Biochemist: The target is a bacterial AP2 domain-containing protein, possibly just one domain of it: MATLEKNPPVHKIQNGRVQASIWEQTSEKGKFLSVTFKIGYQQQSEWKNGHSYQAHELDALIDTAIDAKEWMRQHRLSKAKAA

The starting binder is a 94-residue minibinder: SSDAERLREALEAARRLLKRYGKASSSSVRAAIKAARDGDDDHIVVRVDDDDDDDDLAFLVAVIFKFVYRYLRRRGNDDADELLEALAEELLES

Folding the sequences together gives this model.
Amino acid sequence: MATLEKNPPVHKIQNGRVQASIWEQTSEKGKFLSVTFKIGYQQQSEWKNGHSYQAHELDALIDTAIDAKEWMRQHRLSKAKAA
Amino acid sequence: SSDAERLREALEAARRLLKRYGKASSSSVRAAIKAARDGDDDHIVVRVDDDDDDDDLAFLVAVIFKFVYRYLRRRGNDDADELLEALAEELLES
């Protein structure tokens, strides 16, 4: 009945333990892109209480966010492509 | 404390972004606070409107703030909102 494909991510980016998923969504103002981030700090270790956040995890998060933002900008420019 | 160290790391990361992308406005920092408070424990959700291409700095700061806010909330830090506001004030004073 209801399809689960109504909001599949249009793109994914992975840097280390950080994954960004980019979504095309619809609002009252029209369509827009959004991004979610997932950090895989809860692998097989039980330490998931946030003690493990280190400077290098922030760097990976920032790099992933930069890549995601640039992809979203290029996605909008790819519709207008000046190739 | 451990929480203080995480806040300092987030501030330093945000300051590095300011050096690269330019100074954050008060409105950008406020947007980052709002974005950081929206979300669940396992995901950092940041929405980017198509109409606002000059939000790169605000977007990146929001990602950092959300990461720190989630960290503080998961530790049960009841001051997470106040600490996020303090982080924002420090960033604007730079």
């Amino acid at each position: 009945m209801a399809t689960l494909e109504k909001n599949p991510p249009v793109h994914k980016i992975q840097n280390g333990r950080v994954q960004a998923s980019i979504w095309e969504q619809t609002s009252e103002k029209g369509k827009f892109l959004s991004v979610t981030f997932k950090i895989g700090y809860q692998q097989q270790s039980e330490w998931k209480n946030g003690h493990s956040y280190q400077a290098h995890e922030l760097d990976a998060l920032i790099d992933t966010a930069i890549d995601a933002k640039e992809w979203m900008r290029q996605h909008r420019l790819s519709k207008a492509k000046a190739a | 404390s451990s929480d203080a160290e995480r806040l300092r790391e987030a501030l330093e990361a945000a300051r590095r972004l300011l050096k690269r992308y330019g100074k954050a406005s008060s409105s950008s920092v406020r947007a980052a606070i709002k974005a950081a408070r929206d979300g669940d424990d396992d995901h950092i959700v940041v929405r980017v409107d198509d109409d606002d291409d000059d939000d790169d700095l605000a977007f990146l700061v929001a990602v950092i703030f959300k990461f720190v806010y989630r960290y503080l909330r998961r530790r049960g830090n009841d001051d997470a909102d106040e600490l996020l506001e303090a982080l924002a004030e420090e960033l604007l004073e730079s």

What does the site look like?

Structural biologist: The binder's strand pairs with target Leu33, Val35 and Phe37. Its third helix covers a hydrophobic patch around target Leu58, Leu61, Ile62 and Ala65, flanked by acidic Asp59 and basic Lys69, Arg73 and Arg76. All structures here, and all verdicts on whether binding rises, falls or holds, are computed rather than measured.

Biochemist: The first trial swaps binder glutamate 9 to proline, leucine 17 to alanine, leucine 60 to glutamate and arginine 70 to threonine. What happens?

Structural biologist: The predicted effect is strongly negative, with no reliable pose. Glu60 puts charge where leucine met target Ala65 and Ile66, and proline may disrupt the first helix.

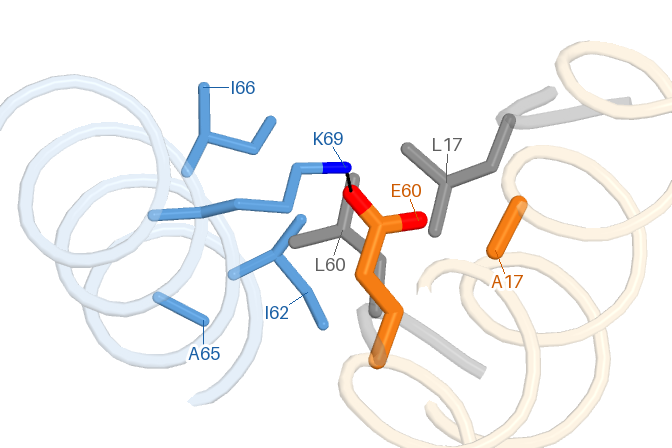
Leucine 60 to glutamate and leucine 17 to alanine near target Ile62, Ala65 and Ile66, with old side chains gray, new ones orange and the target blue. These views use one predicted model apiece and draw its polar contacts as dashes; the discussion ignores those that don't recur across predictions.

Biochemist: What about aspartate 56 to glycine with arginine 74 to glycine?

Structural biologist: The modelled interaction gets much weaker. Asp56's salt bridges to target Lys69 and Arg73 vanish, as does Arg74's packing on target Tyr41. The binder shifts and loses some strand pairing.

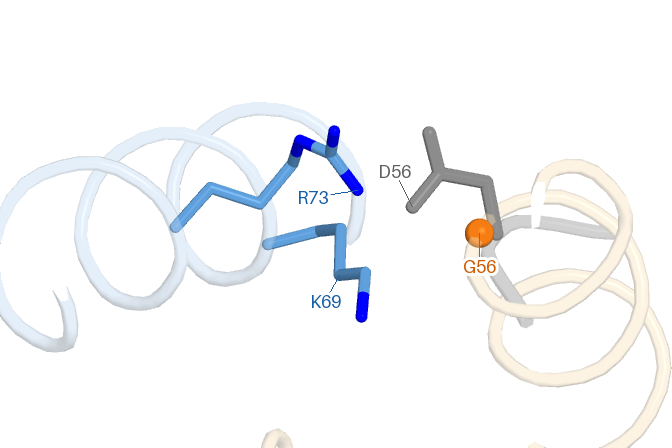
Aspartate 56 to glycine beside target Lys69 and Arg73.

Biochemist: Tyrosine 21 to threonine, leucine 60 to isoleucine, phenylalanine 67 to leucine and arginine 75 to histidine?

Structural biologist: The predicted effect is very negative, leaving the placement uncertain. Phe67 lay against target Ile39, Tyr53, Leu58 and Leu61, a hollow that leucine may underfill.

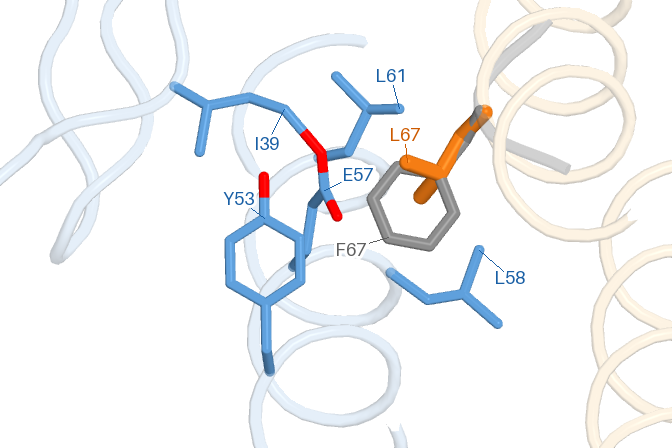
Phenylalanine 67 to leucine among target Ile39, Tyr53, Leu58 and Leu61.

Biochemist: Alanine 10 to glycine and aspartate 53 to proline?

Structural biologist: The modelled interaction weakens. Proline gives up the salt bridge to target Arg76, while Gly10 still only grazes target Leu58 and may loosen its own helix.

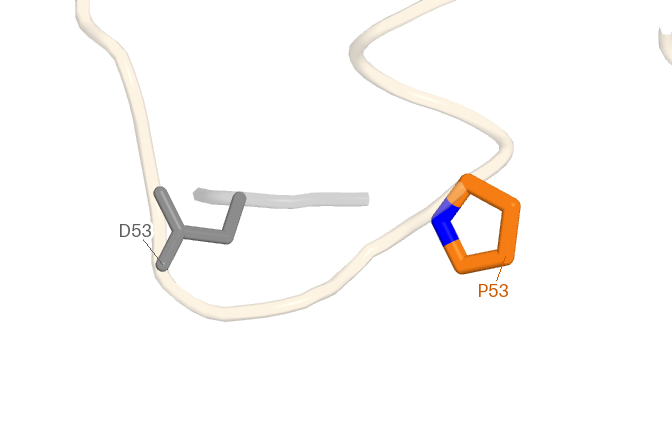
Aspartate 53 to proline, overlaid on the new pose, with no target residue close enough to draw.

Biochemist: Aspartate 54 to methionine and phenylalanine 67 to tryptophan?

Structural biologist: The predicted effect is positive, and this becomes the current lead. Position 54, previously without steady contact, gains a backbone hydrogen bond to target Lys69. Trp67 gives up target Ile39 but keeps Tyr53, Leu58 and Leu61, perhaps covering them better. Either swap could be responsible.

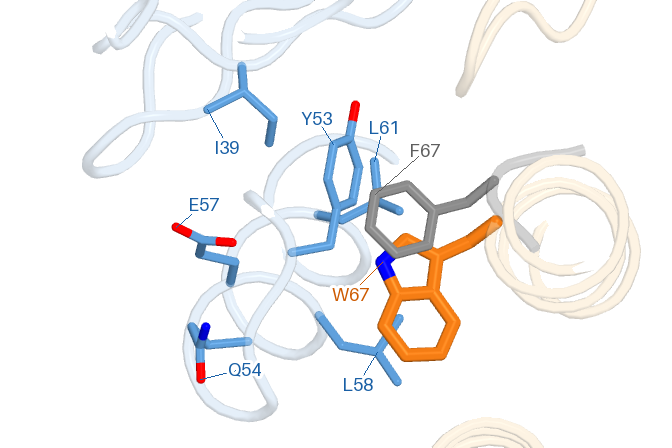
Phenylalanine 67 to tryptophan near target Tyr53, Leu58 and Leu61.

Biochemist: On that lead, arginine 20 to asparagine and valine 45 to alanine?

Structural biologist: The modelled interaction gets far weaker. Both residues only brushed the target, at Ile66 and Thr36 respectively, so their contacts explain little. Met54 loses its hydrogen bond, and alanine may support the strand less well.

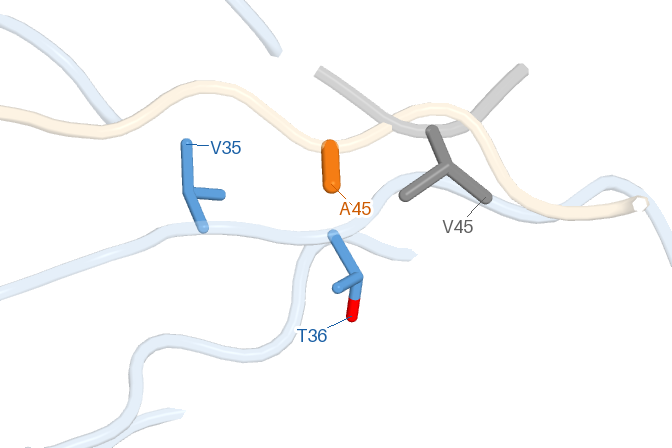
Valine 45 to alanine beside target Val35 and Thr36.

Biochemist: Leucine 11 to valine, isoleucine 44 to valine, tryptophan 67 to phenylalanine and arginine 75 to asparagine?

Structural biologist: The predicted effect is sharply negative. Val44 still meets target Phe37, but the ring at 67 leaves target Tyr53 and Leu58 for Phe37, Lys38 and Ile39. With the accompanying swaps, that reversal cannot be judged alone.

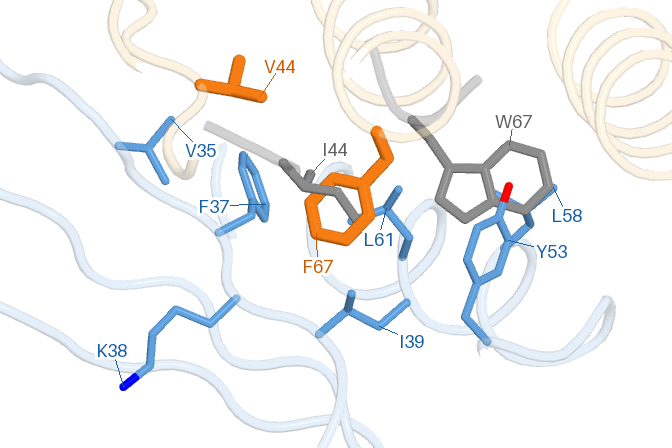
Tryptophan 67 to phenylalanine and isoleucine 44 to valine around target Phe37, Ile39 and Leu61.

Biochemist: Arginine 16 to isoleucine and aspartate 56 to glutamate?

Structural biologist: The modelled interaction weakens greatly, and no dependable pose emerges. Isoleucine cannot replace Arg16's salt bridge to target Asp59. Glutamate keeps its charge, but may be too long for Asp56's spot between target Lys69 and Arg73.

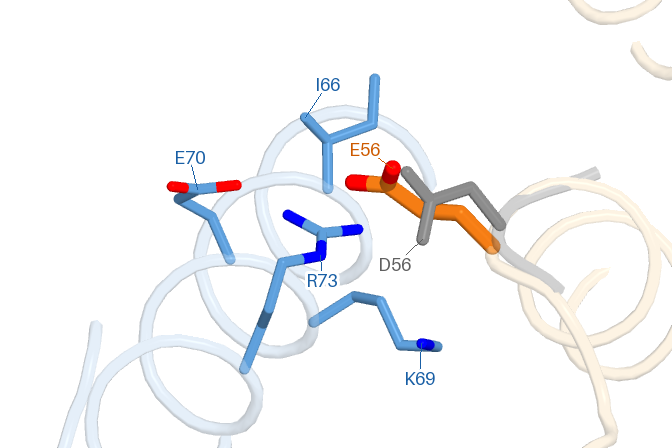
Aspartate 56 to glutamate, overlaid on the earlier pose, near target Lys69 and Arg73.

Biochemist: Alanine 10 to valine and aspartate 50 to serine?

Structural biologist: The predicted effect is negative, although Val10 reaches target Tyr53. Ser50 keeps the backbone hydrogen bond to target Arg76 but loses the bond to Ser78, and removes a charge that probably suits this basic region.

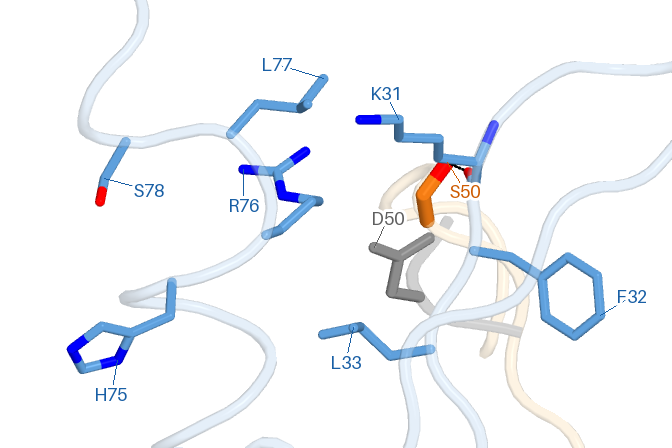
Aspartate 50 to serine near target Arg76 and Ser78.

Biochemist: Alanine 13 to methionine, valine 46 to isoleucine, aspartate 50 to glutamate and tyrosine 71 to glutamine?

Structural biologist: The modelled interaction gets stronger, making this the current lead. Met13 reaches beyond target Leu58 to Asp59 and Ile62. Ile46 restores backbone pairing with target Val35, which had faded in the previous lead. Glu50 trades its hydrogen bonds for packing on target Arg76 and a salt bridge to Lys79, despite the like charge of nearby Glu24. Position 71 stays out of contact. Elsewhere, Leu17 settles on target Ile62 and Trp67 hydrogen-bonds to target Glu57. No single swap can take the credit.

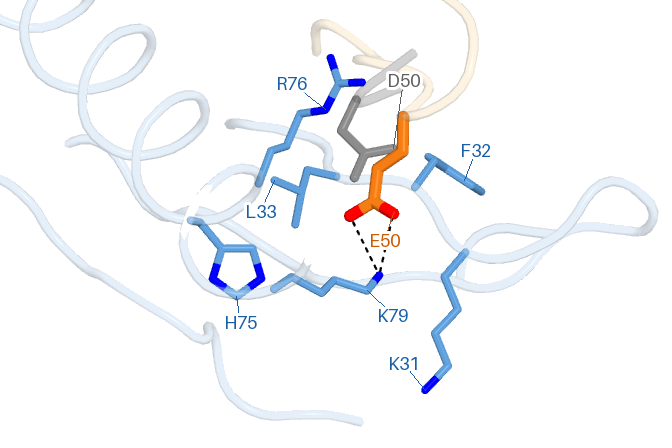
Aspartate 50 to glutamate, overlaid on the new pose, near target Arg76 and Lys79.

Biochemist: From there, alanine 10 to tyrosine and valine 48 to tryptophan?

Structural biologist: The predicted effect is heavily negative. Both rings find new partners, with Trp48 spreading from target Met72 to Lys69, Arg73 and Arg76. But the binder moves, and Met13 loses target Asp59 and Ile62. The bulk seems to displace the existing fit.

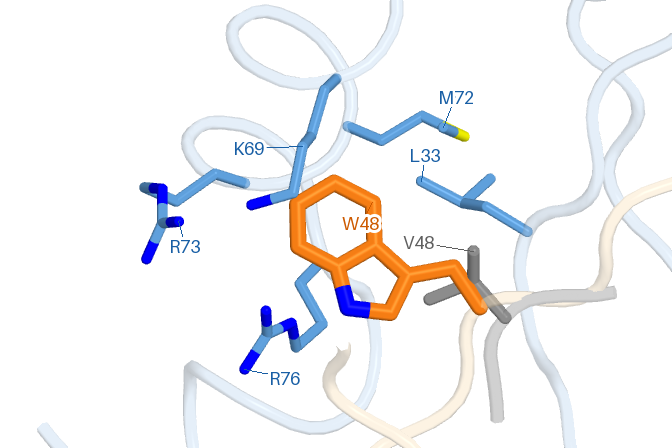
Valine 48 to tryptophan near target Lys69, Met72, Arg73 and Arg76.

Biochemist: Methionine 13 to phenylalanine and isoleucine 64 to arginine?

Structural biologist: The modelled interaction gets much weaker, without a trustworthy pose. Both original residues touched target Ile62, where a rigid ring or a buried charge plausibly fits poorly.

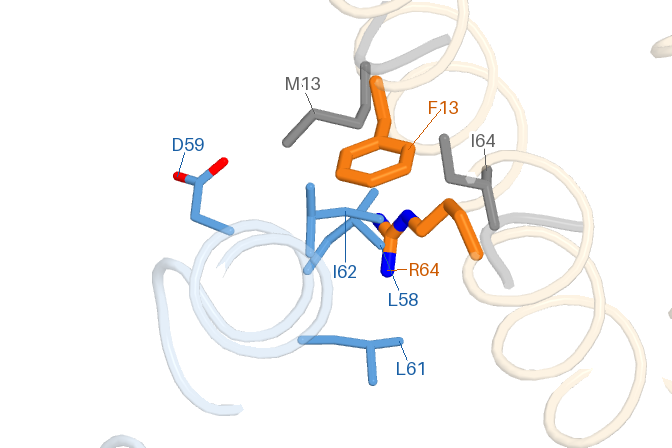
Methionine 13 to phenylalanine and isoleucine 64 to arginine, overlaid on the earlier pose, near target Leu58 and Ile62.

Biochemist: Glutamate 9 to methionine and isoleucine 46 to histidine?

Structural biologist: The predicted effect is strongly negative. Met9 gains packing on target Gln54, Ala55 and Leu58, but His46 loses the backbone bond to target Val35. That pairing may matter more than the added surface.

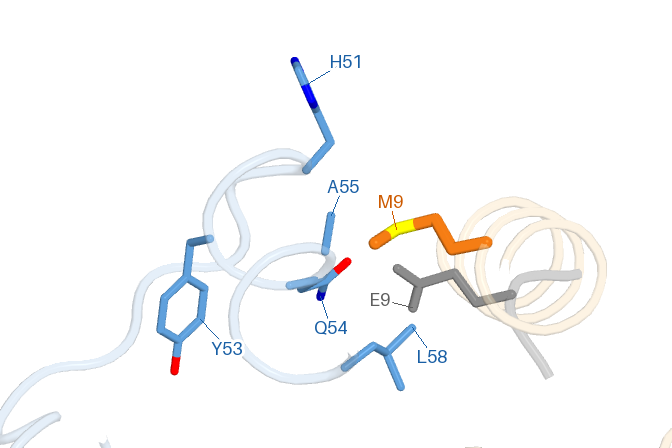
Glutamate 9 to methionine near target Gln54, Ala55 and Leu58.

Biochemist: Arginine 16 to asparagine and histidine 43 to tryptophan?

Structural biologist: The modelled interaction weakens sharply. Trp43 rests on target Lys38 as histidine did, whereas short, neutral Asn16 loses the salt bridge to target Asp59, the likelier cause. Trp67's hydrogen bond also goes.

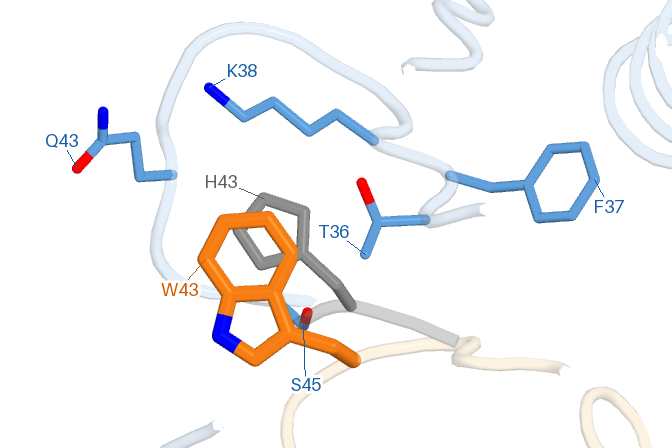
Histidine 43 to tryptophan beside target Lys38.

Biochemist: Arginine 47 to methionine, aspartate 53 to tyrosine, phenylalanine 59 to leucine and valine 63 to serine?

Structural biologist: The predicted effect is very negative, and the docking becomes uncertain. Phe59 covered target Val35, Ala65, Lys69 and Met72, while Val63 met target Phe37, Leu61 and Ala65. Smaller or polar replacements probably hollow out this core.

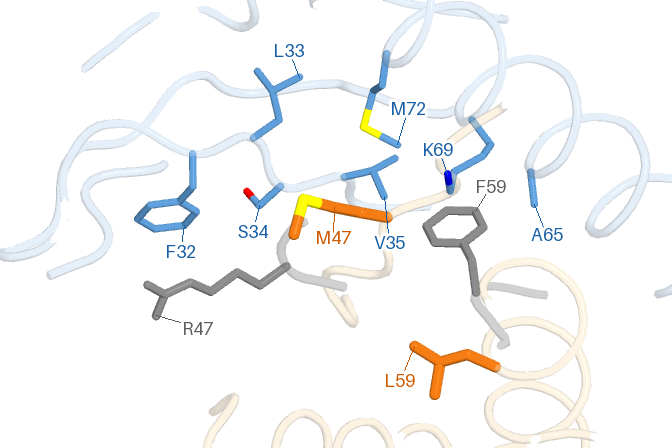
Arginine 47 to methionine and phenylalanine 59 to leucine, overlaid on the earlier pose, near target Phe32, Val35 and Ala65.

Biochemist: Histidine 43 to glutamate and tryptophan 67 to tyrosine?

Structural biologist: The modelled interaction gets weaker. Tyr67 keeps target Leu58 and Leu61 but lacks the hydrogen bond to Glu57. Glu43 only skims target Lys38, despite their opposite charges.

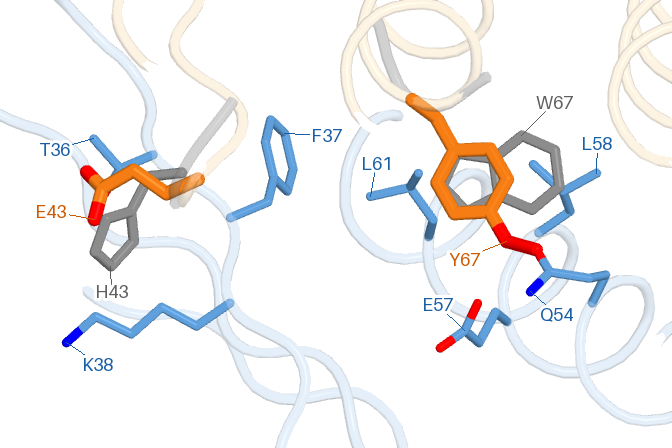
Tryptophan 67 to tyrosine and histidine 43 to glutamate near target Lys38, Glu57 and Leu61.

Biochemist: Leucine 17 to phenylalanine, tyrosine 21 to lysine, arginine 47 to valine and aspartate 53 to tryptophan?

Structural biologist: The predicted effect is severely negative, with no convincing pose. Phe17 might crowd target Ile62, and Val47 may fall short of target Phe32, where arginine rested. The cause remains unresolved.

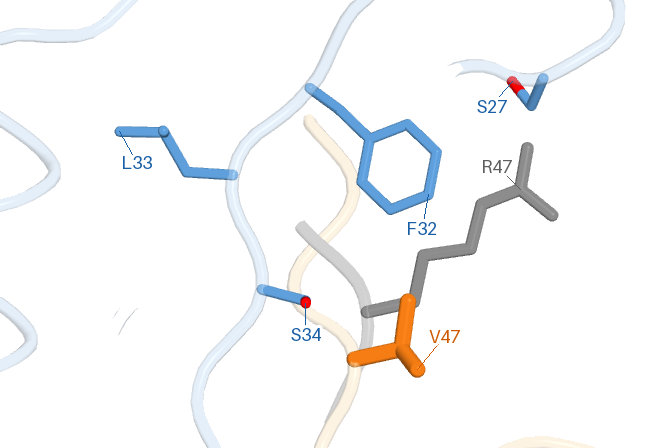
Arginine 47 to valine near target Phe32.

Biochemist: Isoleucine 46 to alanine and tryptophan 67 to isoleucine?

Structural biologist: The modelled interaction gets far weaker. Ala46 loses its pairing with target Val35, and Ile67 gives up target Glu57 and Leu58, touching Ile39 and Leu61. The binder shifts, perhaps because both anchors shrink.

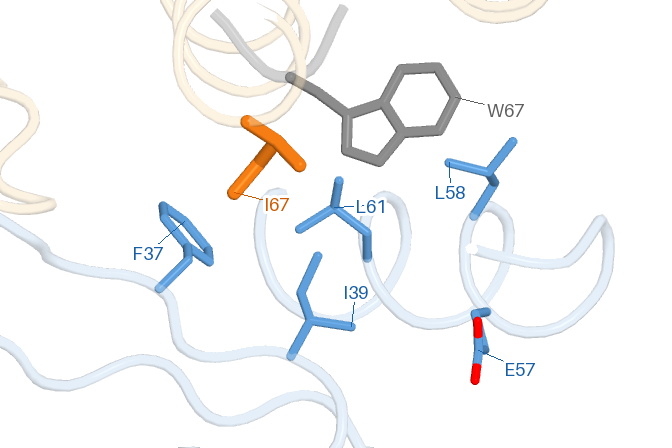
Tryptophan 67 to isoleucine near target Ile39, Leu58 and Leu61.

Biochemist: Which design comes out best overall?

Structural biologist: The one carrying Met13, Ile46, Glu50, Met54, Trp67 and Gln71. Its modelled interaction is far stronger than the starting binder's, and its interface is confidently predicted: SSDAERLREALEMARRLLKRYGKASSSSVRAAIKAARDGDDDHIVIRVDEDDDMDDLAFLVAVIFKWVYRQLRRRGNDDADELLEALAEELLES

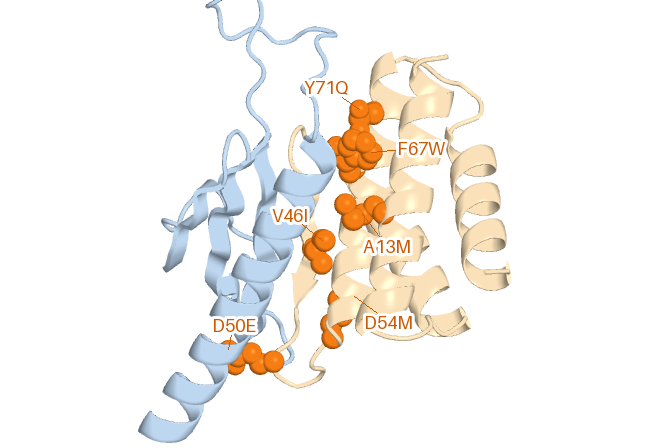
The final complex, with the target pale blue, the binder pale orange and changed side chains as orange spheres.

Biochemist: So what does this target want from a binder?

Structural biologist: The predictions favor a strand with branched hydrophobic residues, Ile44, Ile46 and Val48, paired with target Phe37, Val35 and Leu33. The target's hydrophobic patch suits binder Phe59, Leu60, Val63 and Ile64, with aliphatic Met13 and Leu17 alongside and Trp67 offering both a broad ring and a hydrogen bond. Around the edge, they favor complementary charges: Arg16 for target Asp59, Asp56 for target Lys69 and Arg73, and Glu50 for target Lys79.

They disfavor charged or smaller residues in that core, large rings at binder positions 10 and 48, and losing the strand pairing or the salt bridges at 16 and 56. Because the swaps came in groups, each of these preferences remains an inference.